The target is a TraR/DksA family transcriptional regulator from Actinomycetes.

Target sequence: MPKPSPRENLLAARSDAQRRSEALAHEHADIIAATQFAAIDDEHDPEGSTIAYERTQTAQLLADTHDEVNEIDAALLRVEDGSYGKCQQCGEPIAPARLEALPATRLCLSCAASRR

Starting minibinder: QKKSKKKRNKLIKEILLLLIDQLRIFIKKLKKEAYKDGPGNRRLKIIILALEQVIKYLSDIVAELNQ

All structures and binding effects here are computed, not measured.

## Step 1: Positions 10 and 52

The starting binder, our first reference, changes lysine 10 to glutamine and glutamate 52 to lysine. Lys10 has no lasting target contact, while Glu52 sits near the target's like-charged Asp64. The variant is predicted to perform much like the reference, which stays. Lys52 forms a salt bridge with Asp64, but that sensible pairing brings no evident gain here.

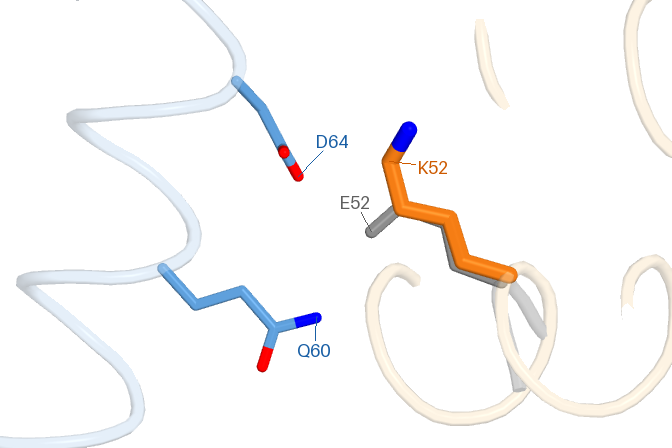
Glutamate 52 to lysine beside target Gln60 and Asp64, with the old side chain gray, the new one orange and target residues blue. Dashes in these pictures mark polar contacts in a single prediction; some don't hold up in repeat predictions, and the text doesn't count them.

## Step 2: Positions 28, 35 and 62

This step mutates lysine 28 to leucine, tyrosine 35 to aspartate and valine 62 to alanine. Lys28 hydrogen-bonds to the target's Ala101 backbone, Tyr35 covers its Arg20, Ala23 and Leu24, and Val62 meets its Ala113. The mutations push predicted binding downward and are dropped. No reliable pose emerges; losing the aromatic cover may contribute.

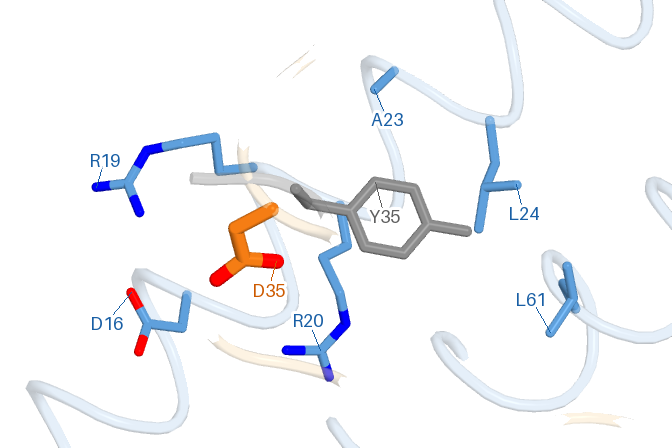
Tyrosine 35 to aspartate, overlaid on the reference pose near target Arg20, Ala23 and Leu24.

## Step 3: Positions 39, 56 and 62

Next come proline 39 to methionine, lysine 56 to asparagine and valine 62 to alanine. The loop's Pro39 grazes target Glu27, Lys56 grazes Gln60, and Val62 rests against Ala113. The modelled grip is about as tight as before, and the reference stands. An uncertain pose leaves the new contacts unknown.

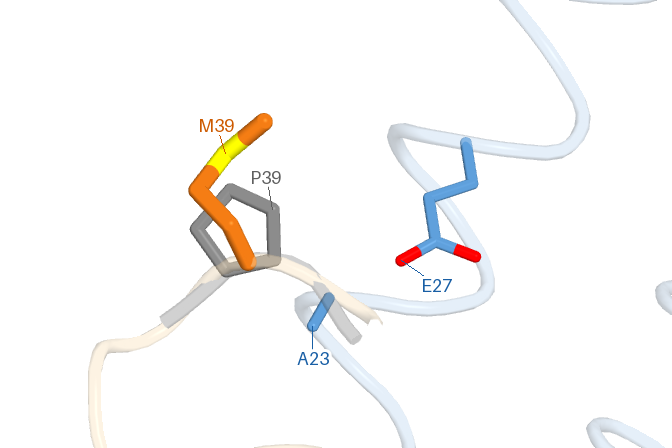
Proline 39 to methionine near target Ala23 and Glu27.

## Step 4: Positions 31 and 49

The mutations are lysine 31 to glutamate and leucine 49 to tyrosine. Lys31 pairs with target Glu68 but lies against like-charged Arg20; Leu49 contacts target Gln57, Gln60 and Leu61. The computed verdict is destabilizing for binding, so neither is kept. Without a dependable pose, the cause is unclear.

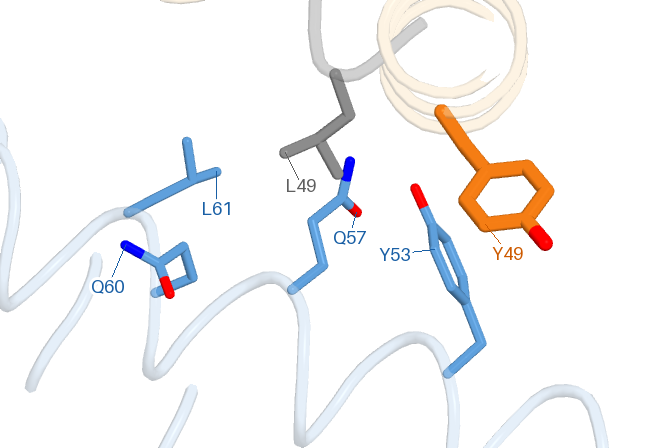
Leucine 49 to tyrosine near target Gln57, Gln60 and Leu61.

## Step 5: Positions 25, 31 and 49

This variant changes isoleucine 25 to tyrosine, lysine 31 to tyrosine and leucine 49 to isoleucine. On the target, Ile25 touches Ala101, Lys31 meets Arg20 and Glu68, and Leu49 covers the Leu61 patch. Carrying these, the binder is expected to bind worse than the reference, which remains. Its placement is unresolved, though removing the charge facing Glu68 could matter.

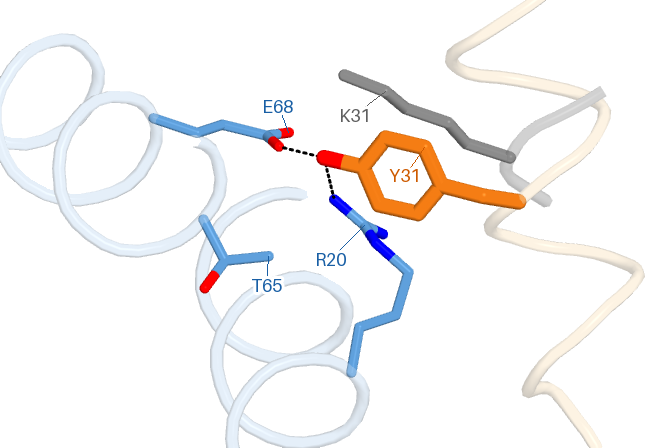
Lysine 31 to tyrosine near target Arg20, Thr65 and Glu68.

## Step 6: Positions 35 and 59

Here the changes are tyrosine 35 to leucine and serine 59 to valine. Tyr35 lies over target Arg20, Ala23 and Leu24, while Ser59 brushes Ala113. The variant underperforms the reference in prediction and is discarded. Its pose is unreliable, but leucine may fill this patch less well than a broad ring.

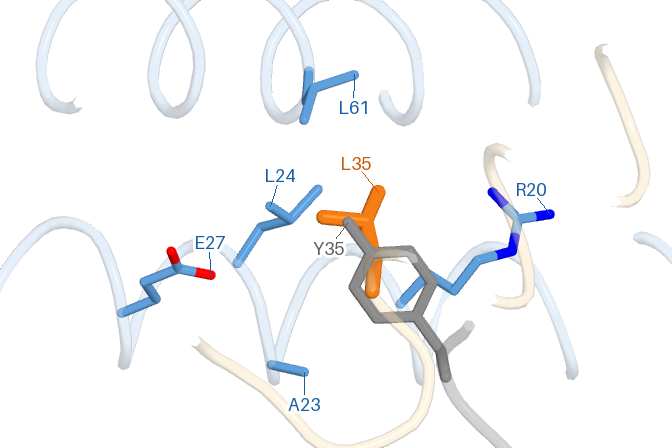
Tyrosine 35 to leucine near target Arg20, Ala23 and Leu24.

## Step 7: Positions 17, 52 and 63

This step combines leucine 17 to valine, glutamate 52 to lysine and alanine 63 to aspartate. Leu17 contacts target Leu109 and Ala113, Glu52 faces Asp64, and Ala63 has no regular partner. The mutations push predicted binding sharply upward, and the variant becomes the reference.

Val17 adds target Ala112, Lys52 forms a salt bridge with Asp64, and Asp63 skims Arg116. Elsewhere, binder Glu14 reaches target Leu109 and binder Lys31 pairs with Asp64. Since Lys52 brought no evident gain in step 1, the benefit probably involves the other mutations or the combination.

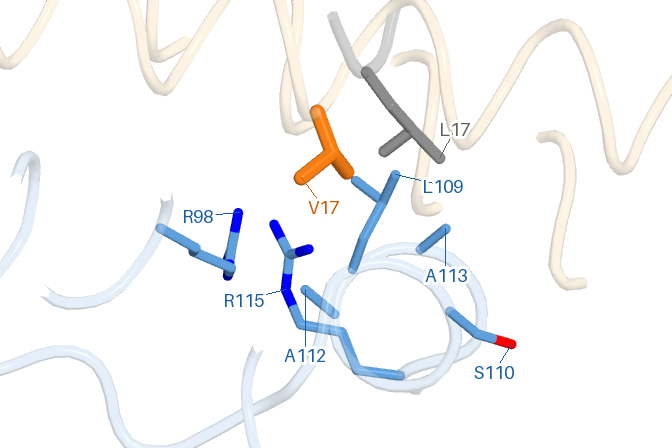
Leucine 17 to valine near target Leu109, Ala112 and Ala113.

## Step 8: Positions 21, 49 and 63

The mutations are aspartate 21 to asparagine, leucine 49 to tyrosine and aspartate 63 to serine. Asp21 pairs with target Arg98 and touches Leu102, Leu49 meets Gln57 and Leu61, and Asp63 skims Arg116. The predicted grip is far looser, and the variant is dropped. No clear pose forms; neutralizing Arg98's partner is one plausible cause.

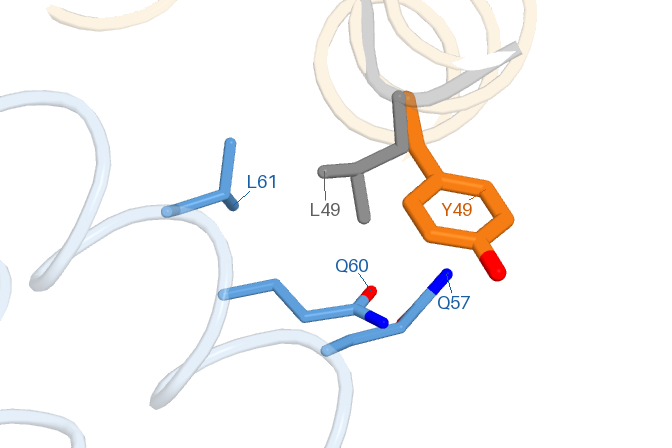
Leucine 49 to tyrosine, overlaid on the reference pose near target Gln57, Gln60 and Leu61.

## Step 9: Positions 25, 52 and 63

Next are isoleucine 25 to threonine, lysine 52 to glutamine and aspartate 63 to glutamate. The old residues touch target Ala101, Asp64 and, faintly, Arg116, respectively. The set is computed to be strongly destabilizing for binding and is rejected. Thr25 hardly reaches Ala101, Gln52 offers Asp64 only a hydrogen bond, and Glu63 has no steady partner. Thinner packing and the lost salt bridge may both count.

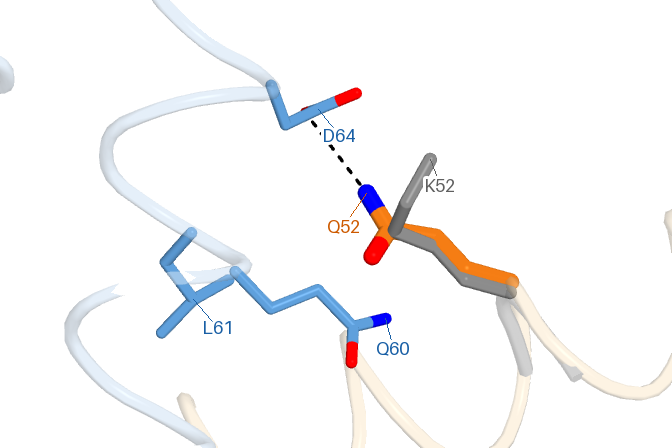
Lysine 52 to glutamine near target Gln60, Leu61 and Asp64.

## Step 10: Positions 31 and 49

This variant changes lysine 31 to arginine and leucine 49 to glutamine. Lys31 pairs with target Asp64 and Glu68 beside Arg20; Leu49 contacts target Gln57 and Leu61. Carrying both, the binder is predicted to bind far worse, so the reference holds. Arg31 retains only Asp64, and Gln49 only Gln57, suggesting that the abandoned contacts help in this setting.

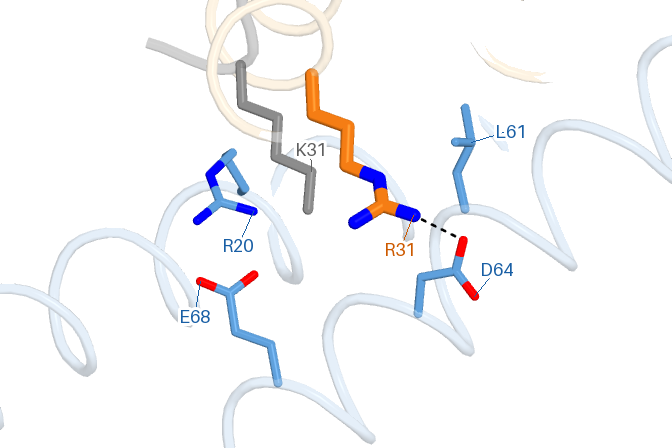
Lysine 31 to arginine near target Arg20, Asp64 and Glu68.

## Step 11: Positions 17, 18 and 28

The binder's first helix takes valine 17 to phenylalanine, leucine 18 to glutamate and lysine 28 to tryptophan. Val17 and Leu18 share target Leu109, and Lys28 hydrogen-bonds to the Ala101 backbone. The modelled variant greatly underperforms the reference and is set aside. Its pose is uncertain, but bulk or charge may suit the nonpolar Leu109 patch poorly.

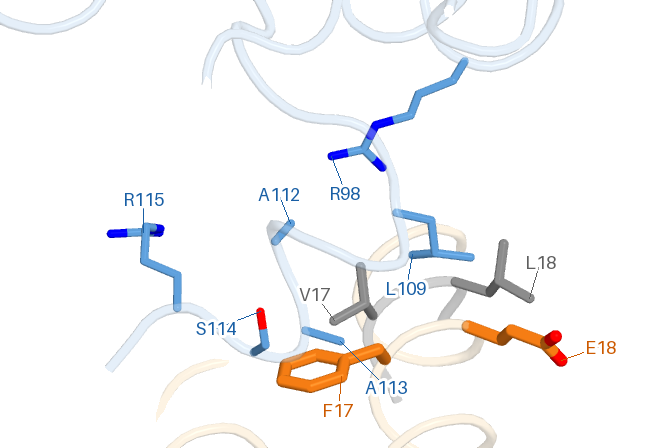
Valine 17 to phenylalanine and leucine 18 to glutamate near target Leu109, Ala112 and Ala113.

## Step 12: Positions 24, 45 and 49

The changes are arginine 24 to glutamine, lysine 45 to tyrosine and leucine 49 to phenylalanine. On the target, Arg24 grazes Leu102, Lys45 pairs with Glu27 and touches Leu61, and Leu49 meets Gln57 and Leu61. The mutations drive predicted binding steeply downward and are not kept.

Gln24 still grazes Leu102, Tyr45 covers target Leu24, Glu27 and Leu61, and Phe49 meets Gln57 and Gln60. Binder Tyr35 loses Leu24, so the new rings may disturb neighboring packing.

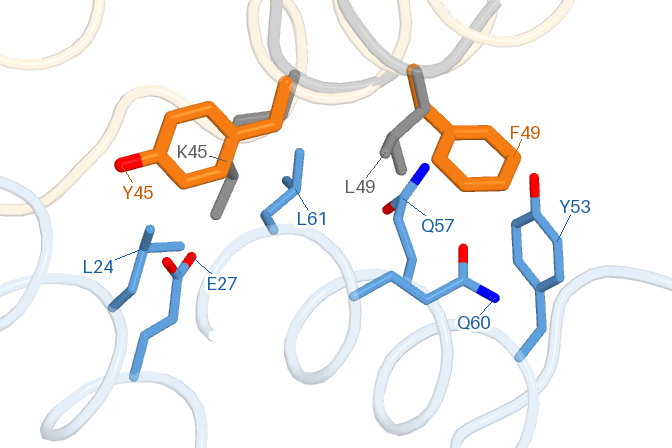
Lysine 45 to tyrosine and leucine 49 to phenylalanine near target Leu24, Glu27, Gln57 and Leu61.

## Step 13: Positions 24 and 31

This step mutates arginine 24 to histidine and lysine 31 to glutamate. Arg24 brushes target Leu102; Lys31 pairs with target Asp64 and Glu68 but abuts Arg20. The predicted grip is tighter, making this the new reference.

His24 rests against Leu102, and Glu31 forms a salt bridge with Arg20. Glu31 also lies near like-charged Glu68, but binder Lys28 leaves Ala101 to pair with that acid, possibly offsetting the repulsion. Glu31 belonged to a losing variant in step 4, so context seems to matter.

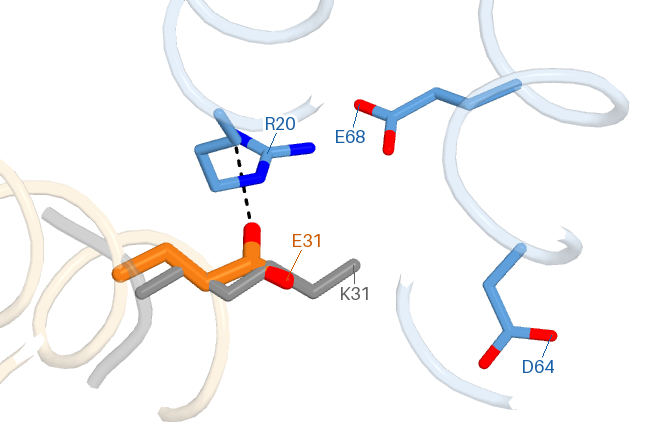
Lysine 31 to glutamate near target Arg20, Asp64 and Glu68.

## Step 14: Positions 25 and 62

Next come isoleucine 25 to glutamate and valine 62 to isoleucine, replacing residues that touch target Ala101 and Ala113, respectively. The computed verdict is roughly neutral, and the reference stays. Glu25 hydrogen-bonds to the Ala101 backbone but approaches the target's negative Glu100, effects that may cancel. Ile62 only skims Ala113.

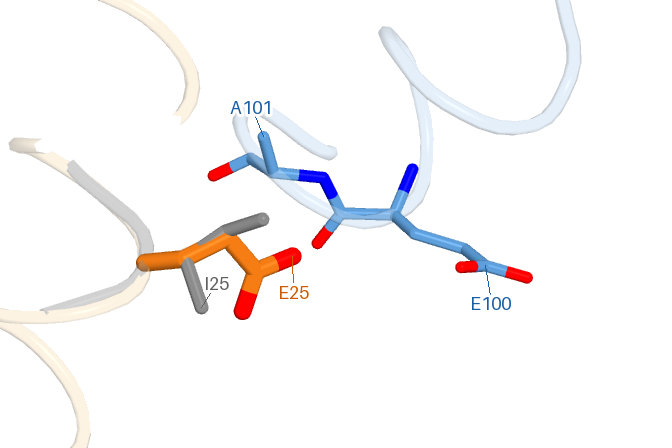
Isoleucine 25 to glutamate near target Glu100 and Ala101.

## Step 15: Positions 18, 31 and 32

The mutations are leucine 18 to lysine, glutamate 31 to lysine and lysine 32 to phenylalanine. On the target, Leu18 contacts Leu109, Glu31 pairs with Arg20, and Lys32 grazes Asp16. Carrying these, the binder is expected to bind far worse and is dropped.

Lys18 and Phe32 keep those partners, but Lys31 again confronts Arg20, and binder Lys28 loses Glu68. Undoing that charge arrangement probably hurts, as may a lysine against Leu109.

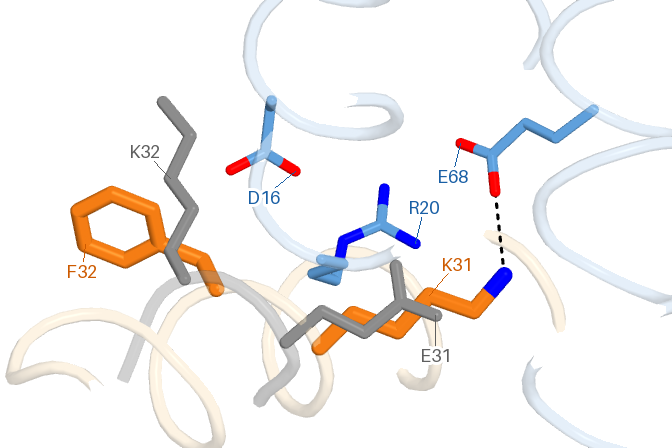
Glutamate 31 to lysine and lysine 32 to phenylalanine near target Asp16, Arg20 and Glu68.

## Step 16: Positions 35, 45 and 49

This variant changes tyrosine 35 to phenylalanine, lysine 45 to leucine and leucine 49 to tyrosine. Tyr35 covers target Arg20, Ala23 and Leu24, Lys45 pairs with Glu27, and Leu49 meets Gln57 and Leu61. It is predicted to outperform the reference and replaces it.

Phe35 keeps the ring's contacts, Leu45 settles on target Leu61, and Tyr49 lies along Gln57 and Gln60. Tyr49 appeared in losing variants in steps 4 and 8; perhaps it fits here because Leu45 takes over Leu61.

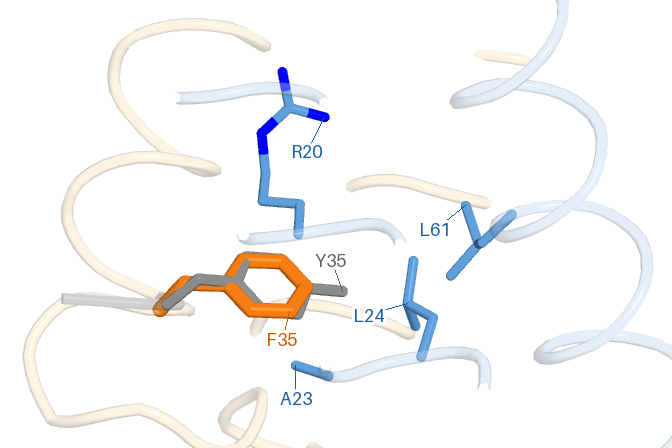
Tyrosine 35 to phenylalanine near target Arg20, Ala23 and Leu24.

## What the target favors

The best design carries the mutations of steps 7, 13 and 16. It is predicted to bind far better than the start, with a confidently modelled interface.

Final sequence: QKKSKKKRNKLIKEILVLLIDQLHIFIKKLEKEAFKDGPGNRRLLIIIYALKQVIKYLSDIVDELNQ

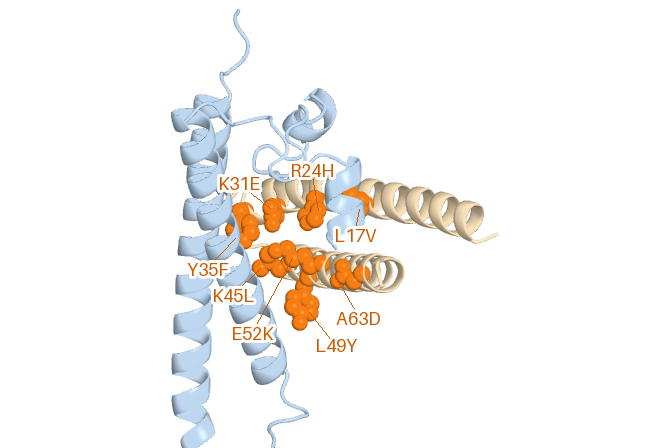
The final complex, with the target pale blue, the binder pale orange and side chains that differ from the start as orange spheres.

The predictions favor aliphatic binder residues at 17 and 18 against target Leu109, an aromatic ring at 35 over Arg20, Ala23 and Leu24, and Leu45 with Tyr49 across Leu61, Gln57 and Gln60. Binder His24, Ile25 and Val62 add packing against target Leu102, Ala101 and Ala113, respectively, with some latitude at 25 and 62. They also favor matched charges: binder Asp21, Lys28, Glu31 and Lys52 facing target Arg98, Glu68, Arg20 and Asp64, in that order.

They disfavor variants with bulk at 17, charge at 18, no ring at 35, or neutral replacements at 21 or 52. Because every step changes several residues, these preferences are inferences, best applied in combination.